Nanobody edits against an Acinetobacter invasion associated locus B family protein

A glutamine on one strand of the target, an invasion associated locus B family protein from Acinetobacter, sits at the heart of the site, where side chains from the starting nanobody's CDR1 and CDR2 converge. Nothing here is measured: all structures and outcomes are computed predictions.

Target sequence: MSKGPISILHVNHQYIVNIGEKHLKDNPAFIHIDNKEILQEREGLFRNGSELIKQFKGGNYAFTRFQNNKKQLIENKISLDGFTDAFNDMEAQFSKLGADRNYSF

Starting nanobody: QVQLQESGGGLVQAGGSLRLSCAASGTIYSIQITGWYRQAPGKEREFVATIDRGGKAFYADSVKGRFTISRDNAKNTVYLQMNSLKPEDTAVYYCAVFVPGKFMYTYWGQGTQVTVSS

Predicted structure:
Amino acid sequence: MSKGPISILHVNHQYIVNIGEKHLKDNPAFIHIDNKEILQEREGLFRNGSELIKQFKGGNYAFTRFQNNKKQLIENKISLDGFTDAFNDMEAQFSKLGADRNYSF
Amino acid sequence: QVQLQESGGGLVQAGGSLRLSCAASGTIYSIQITGWYRQAPGKEREFVATIDRGGKAFYADSVKGRFTISRDNAKNTVYLQMNSLKPEDTAVYYCAVFVPGKFMYTYWGQGTQVTVSS
Repeated sequence: MSKGPISILHVNHQYIVNIGEKHLKDNPAFIHIDNKEILQEREGLFRNGSELIKQFKGGNYAFTRFQNNKKQLIENKISLDGFTDAFNDMEAQFSKLGADRNYSF
Repeated sequence: QVQLQESGGGLVQAGGSLRLSCAASGTIYSIQITGWYRQAPGKEREFVATIDRGGKAFYADSVKGRFTISRDNAKNTVYLQMNSLKPEDTAVYYCAVFVPGKFMYTYWGQGTQVTVSS
């Protein structure tokens, strides 16, 4: 499975959204969709990801920023075009198989 | 479009305290995250603390328990209370604000020197 700047894991009826990778310990990652509020979480781990997914479905671009464990600043602008269709396909597969799913973009 | 003015730096003995201030002006309604960063001589600029509009804060491991970031919305000012200061906290401290847009805009202050003597 290819690894993009954002990943979504559907586990135990819960969505977890991860922003970035290889974070400096305890450093926050930041995300906003279009001109909406900038959200932050420790090491980019959004354990209650359902609200963020709603924003992905309604948005055009996600903008992310974090500092990795080499102290490099990593920034991404990610198109949300096609997200809703891809997310719905992931959910259809989850429903059929009853298994946890991981989606990256 | 956002201007930041830091204050409160100075010389202090190890174990002492300082309170830094970051006053914002300009298009302040657009500010979503305010943070403190520091740069010691010969080192990369590093994260110290951030705070969002709702008061949720994050801290670097090296300052957790000793530093507190807080926000006074009426004054458009963010504070960094630095307690139990150590010589390794010696650095230029920068205020930064993050603003949403076509990409995440960052505005930086000019920095304030903090020197902790042993």

Positions run sequentially along each chain, without an antibody numbering scheme, making that glutamine Q40. Each round edits the baseline, the best design so far, and is compared with it.

Round 1. The edit is I to M at position 33, in CDR1, where the isoleucine packs against target F30, I38 and Q40. The binder is now predicted to bind less readily, and the baseline stands. The variant has no reliable pose, so its contacts are unknown. A longer, flexible side chain may fill this largely hydrophobic spot less well than a compact, branched one.

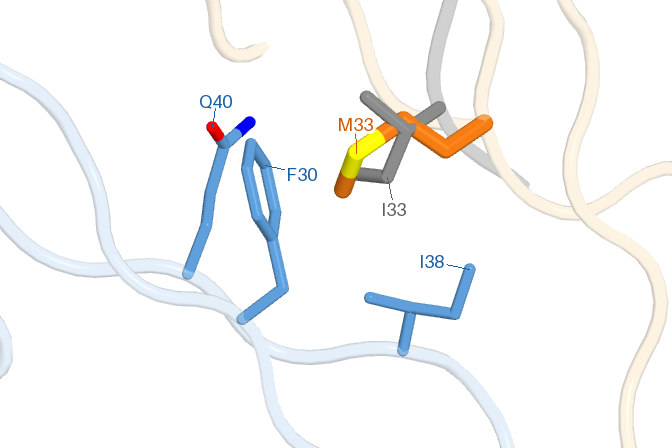
I to M at position 33 with target F30, I38 and Q40; close-ups show the old side chain in gray, the new in orange and target residues in blue. In every panel, a dashed line is a polar contact in that particular model; the text goes by what most predictions agree on, which may be fewer bonds.

Round 2. Two CDR2 edits come together: I to H at position 51 and F to S at position 58. I51 only grazes target Q40, while F58 lies against P28, Q40, E41 and R42. The binder is expected to bind less tightly, and neither edit is kept. Its placement is uncertain. Serine probably gives up much of the ring's packing, though the histidine may also contribute.

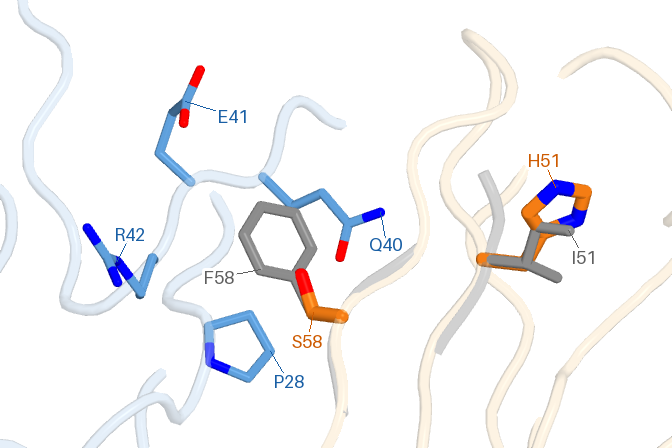
F to S at position 58 and I to H at position 51, laid onto the earlier pose, with target P28, Q40, E41 and R42.

Round 3. CDR2 receives G to R at position 54 and K to R at position 56. G54 has no consistent contact; K56 forms a backbone hydrogen bond to target Q40 and a salt bridge with E41. The modelled complex seems more tightly bound, and both edits enter the baseline. R56 keeps the lysine's interactions, and R54 adds salt bridges with target E37 and E51. Binder D52 now packs against and hydrogen-bonds to Q40, while F98 leaves target R65. Positive charge plausibly suits this acidic patch, but neither edit is tested alone.

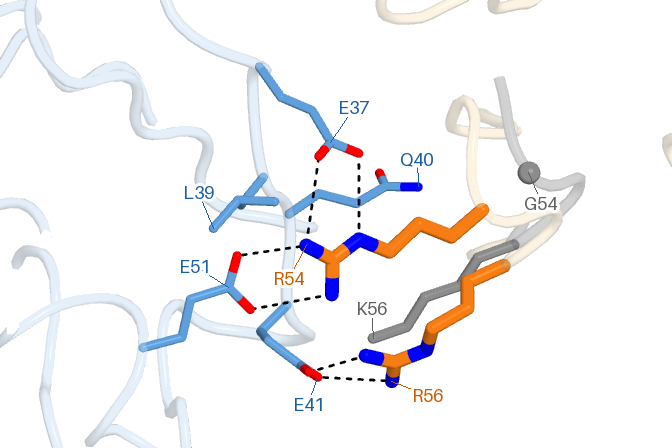
G to R at position 54 and K to R at position 56, with target E37, Q40, E41 and E51.

Round 4. The edit is I to T at position 33, replacing the side chain that rests on target F30, I38 and Q40. Predicted binding falls sharply, and the edit is dropped. No dependable pose emerges. Threonine keeps the branching but is smaller and polar; taken with round 1, this suggests that both shape and hydrophobic bulk matter here.

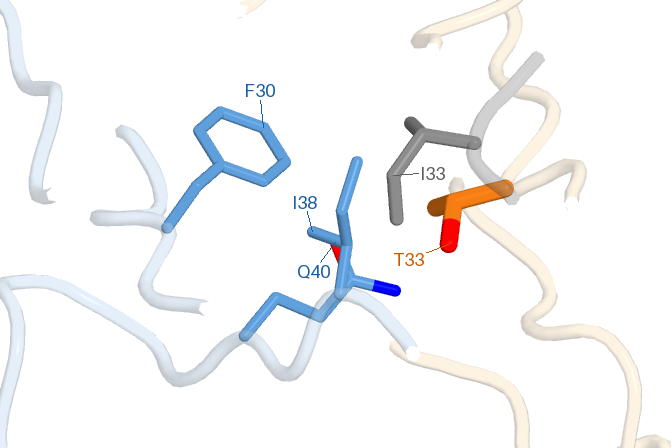
I to T at position 33, with target F30, I38 and Q40.

Round 5. The edits are R to K at position 54 and R to P at position 56. R54 pairs with target E37 and E51; R56 pairs with E41 and bonds through its backbone to Q40. The binder is predicted to bind less tightly, so both arginines stay. The pose is unresolved. Lysine preserves charge, whereas proline removes it, lacks a backbone NH and constrains the loop, making it the likelier but unproven cause.

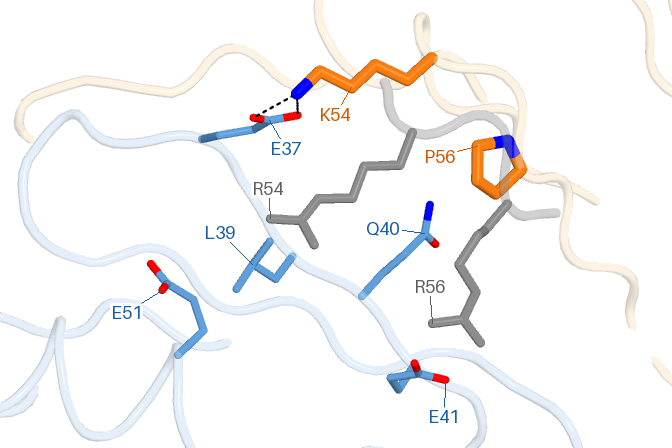
R to K at position 54 and R to P at position 56, with target E37, Q40, E41 and E51.

Round 6. The edit is K to G at position 102, in CDR3, where the lysine just brushes target F63. The computed complex seems far more tightly bound, and this becomes the baseline. G102 forms a backbone hydrogen bond to target H32, and binder F103 gains packing against N76 and K77. Shedding a long, charged side chain for flexible glycine probably lets the loop settle closer.

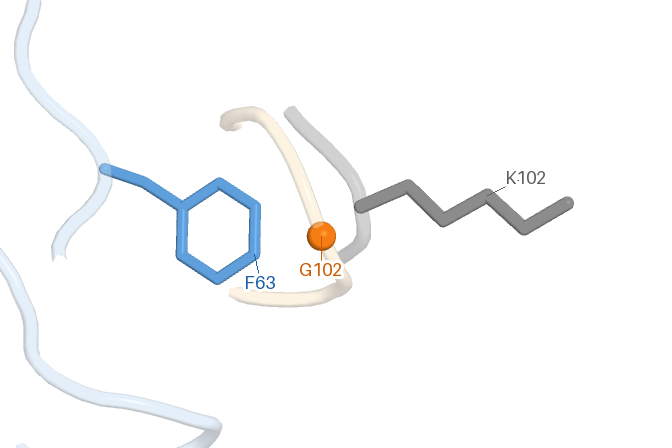
K to G at position 102, with target F63.

Round 7. The edit is P to A at position 100, a CDR3 residue lying against target H32 and I38. The binder is expected to bind about as before, and the baseline is unchanged. Alanine touches the same residues, suggesting that the proline ring is dispensable.

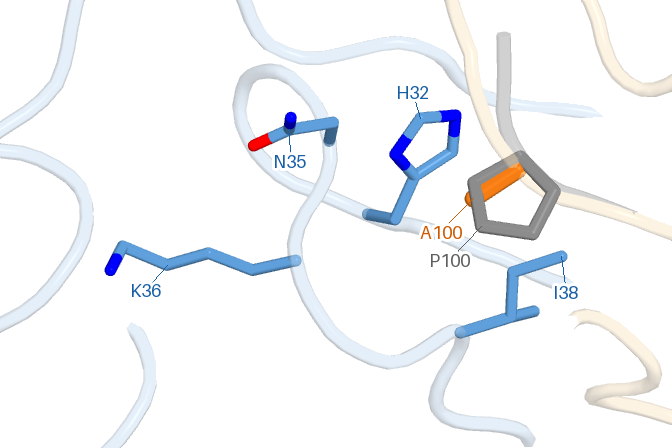
P to A at position 100, with target H32, N35, K36 and I38.

Round 8. CDR3 receives V to W at position 99 and G to M at position 102. V99 scarcely reaches target I38, and the G102 backbone bonds to H32. The binder is predicted to bind much less tightly, and both edits are discarded. W99 still only skims I38, M102 skims F63 and K77, and the H32 bond shifts to binder G101. In CDR2, D52 loses target Q40 and R54 loses E51. Added bulk at either position may displace the binder while supplying little packing.

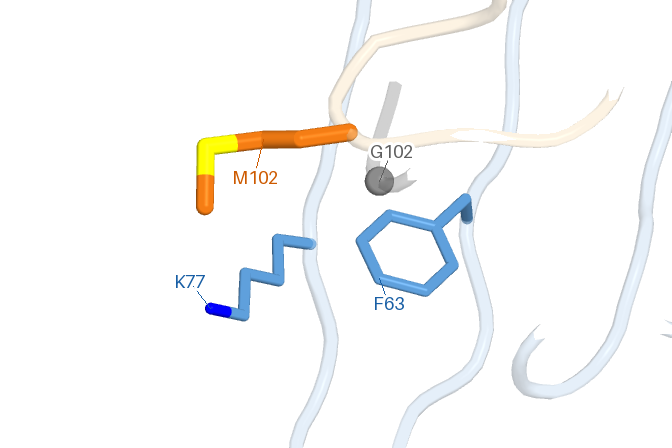
G to M at position 102, with target F63 and K77.

Round 9. The edits are P to S at position 100 and F to P at position 103. P100 touches target H32 and I38, and F103 lies along E75, N76 and K77. The modelled complex seems about as tightly bound, so the baseline remains. S100 keeps the same partners, while P103 rests on target F63 instead. Both positions appear tolerant, although opposing effects could cancel.

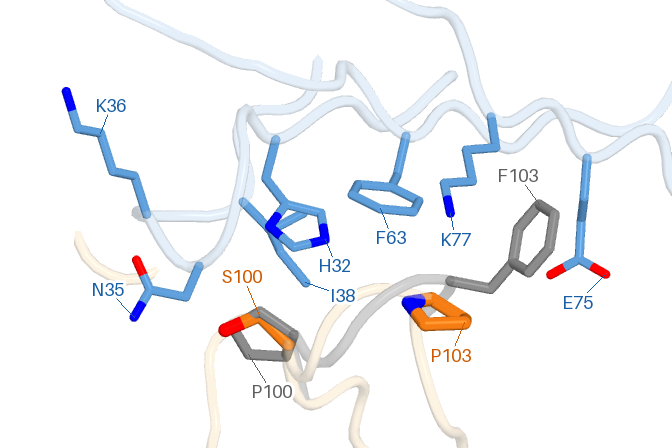
P to S at position 100 and F to P at position 103, with target H32, I38, F63, E75 and K77.

Round 10. The edit is Q to N at position 32, in CDR1, where the glutamine packs against target I38 and hydrogen-bonds to its backbone. The binder is now predicted to bind more readily, and the edit is carried forward. N32 keeps both interactions and also touches target E37, although binder G102 loses its bond to H32. The shorter amide may hold the same hydrogen bond with less conformational freedom to surrender.

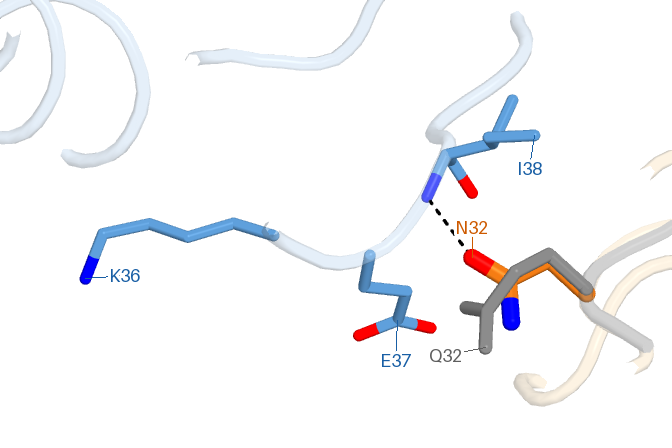
Q to N at position 32, with target K36, E37 and I38.

Round 11. The edits are R to Q at position 54 and F to V at position 98. R54 forms a salt bridge with target E37, and F98, in CDR3, packs against F30. The binder is expected to bind far less tightly, and neither edit is kept. Q54 offers E37 only a hydrogen bond, and V98 touches I38 instead of F30. Binder N32 loses its hydrogen bond to I38, and D52 and R56 lose theirs to Q40. New links from binder E44, R53 and G102 to target K71, E37 and H32, respectively, do not compensate. The lost charge, the lost ring or both may be responsible.

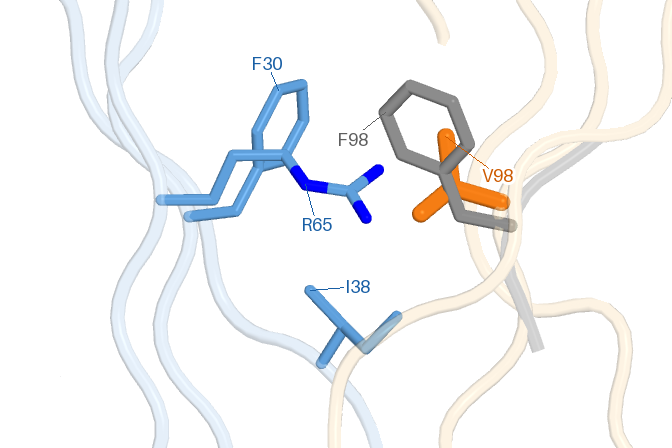
F to V at position 98, with target F30, I38 and R65.

Round 12. The edit is D to M at position 52, in CDR2, where the aspartate touches and hydrogen-bonds to target Q40. The computed complex seems much more loosely bound, and D52 stays. Methionine packs against L39 and Q40 without that bond, and binder R56 loses its backbone bond to Q40. A long nonpolar side chain probably crowds this polar junction.

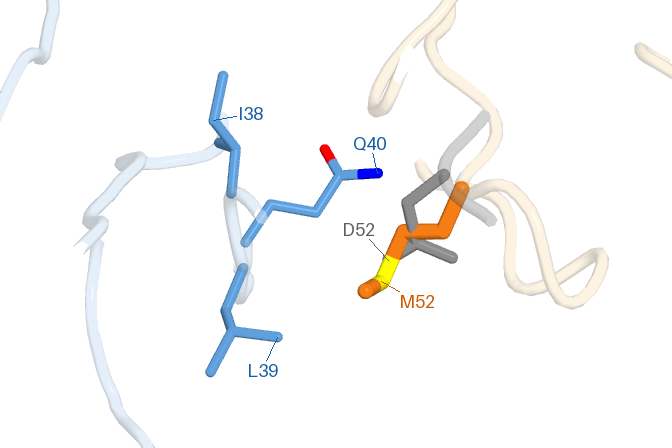
D to M at position 52, with target I38, L39 and Q40.

Round 13. The edit is V to M at position 99, which has only marginal contact with target I38. Predicted binding weakens, and the baseline holds. M99 is equally peripheral; binder G102 regains its bond to H32, while D52 loses its bond to Q40. The local contacts do not explain the result, but with round 8 it hints that larger residues here disturb CDR3.

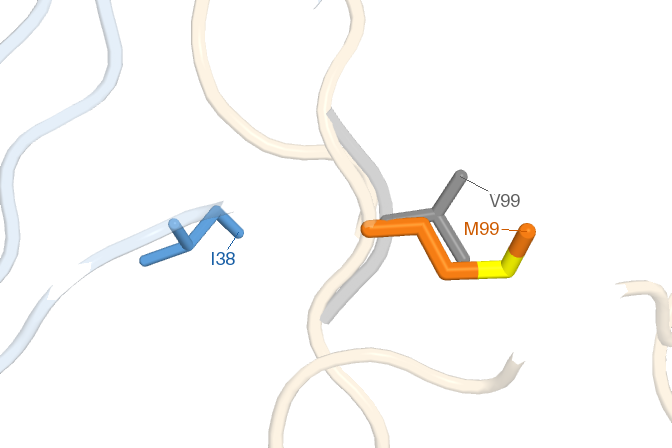
V to M at position 99, with target I38.

Round 14. CDR2 receives T to I at position 50 and I to L at position 51. T50 hydrogen-bonds to target Q40, which I51 only grazes. The binder is predicted to bind much less tightly, and both edits are dropped. I50 packs against P28, F30 and Q40 but has no hydroxyl, and L51 makes no lasting contact. Binder R56 loses its backbone bond to Q40, while G102 bonds to H32. Extra packing seems a poor trade for polar partners at Q40, although the edits are not separated.

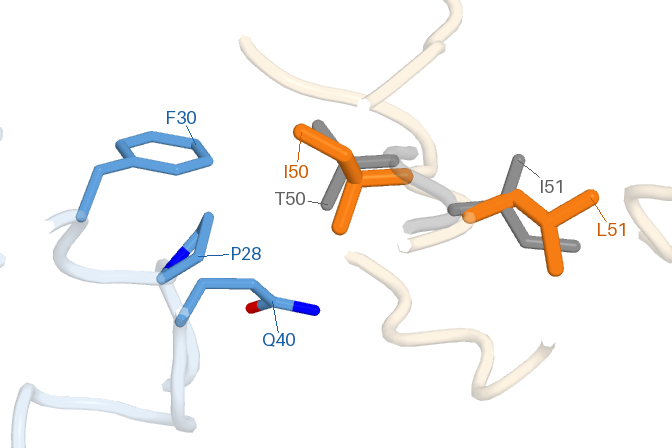
T to I at position 50 and I to L at position 51, with target P28, F30 and Q40.

Round 15. The edits are F to L at position 58 and F to Y at position 98. F58 covers target P28, Q40, E41 and R42, and F98 meets F30. The modelled complex seems more tightly bound, and both edits join the baseline. Y98 stays on F30, while L58 keeps every partner except R42. Binder framework residue D61 now forms a salt bridge with R42 and touches D26; G102 regains its H32 bond and D52 loses its Q40 bond. Leucine may free R42 while preserving the packing that serine probably lacks, but credit belongs to the pair.

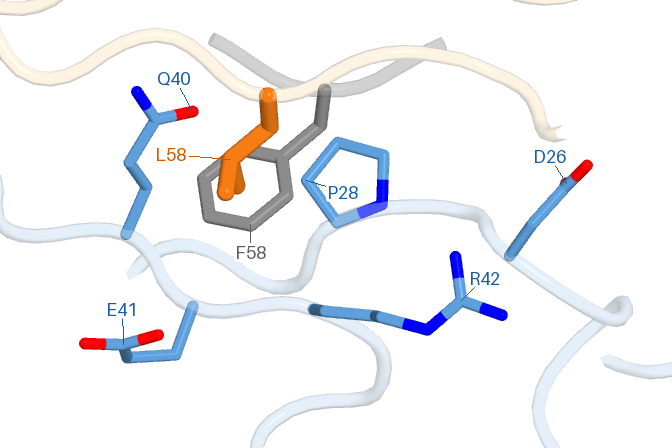
F to L at position 58, with target D26, P28, Q40, E41 and R42.

Round 16. The edit is M to I at position 104, in CDR3. The methionine packs against target F30, I31, H32, I38 and R65, with a backbone hydrogen bond to R65. The binder is expected to bind about as readily, and M104 stays. Isoleucine keeps all of these except I31. Elsewhere, binder E44 and F47 gain contacts with target K71 and D26, while packing by D52 on Q40 and R54 on E37 lapses, as does the F103 backbone bond to H32. Either hydrophobic side chain apparently fills this spot.

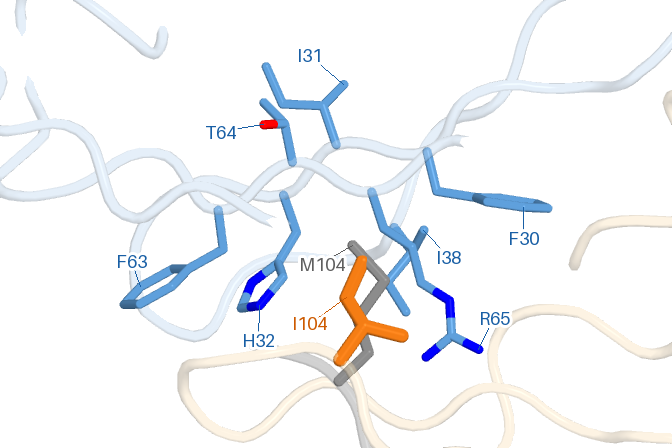
M to I at position 104, with target F30, I31, H32, I38 and R65.

The best design overall comes from round 15 and carries N32, R54, R56, L58, Y98 and G102. It is predicted to bind far better than the start, with a confidently modelled interface.

Final nanobody: QVQLQESGGGLVQAGGSLRLSCAASGTIYSINITGWYRQAPGKEREFVATIDRRGRALYADSVKGRFTISRDNAKNTVYLQMNSLKPEDTAVYYCAVYVPGGFMYTYWGQGTQVTVSS

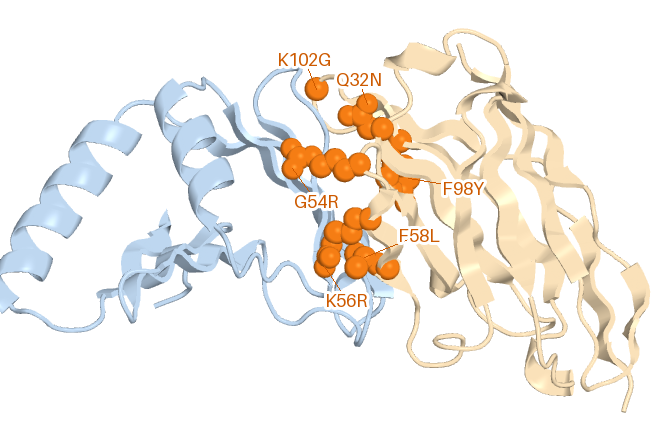
The final complex, with the target in pale blue, the binder in pale orange and side chains that differ from the start as orange spheres.

The predictions favor a binder that covers target F30 and I38 with hydrophobic side chains: isoleucine at position 33, an aromatic ring at 98, and methionine or isoleucine at 104. Leucine at 58 suits the surface by target P28, and asparagine at 32 suits the I38 backbone. Around target Q40, they favor the small polar T50 and D52 and an intact backbone bond from binder position 56, whose loss repeatedly accompanies large predicted setbacks. Arginines at 54 and 56 complement target E37, E51 and E41. In CDR3, glycine is preferred at 102, while 100 accepts small replacements.

The predictions weigh against methionine or threonine at 33, methionine at 52 and added bulk at 99. On the less certain evidence of paired edits, they also disfavor isoleucine at 50, loss of charge at 54, proline at 56, serine at 58, valine at 98 and methionine at 102.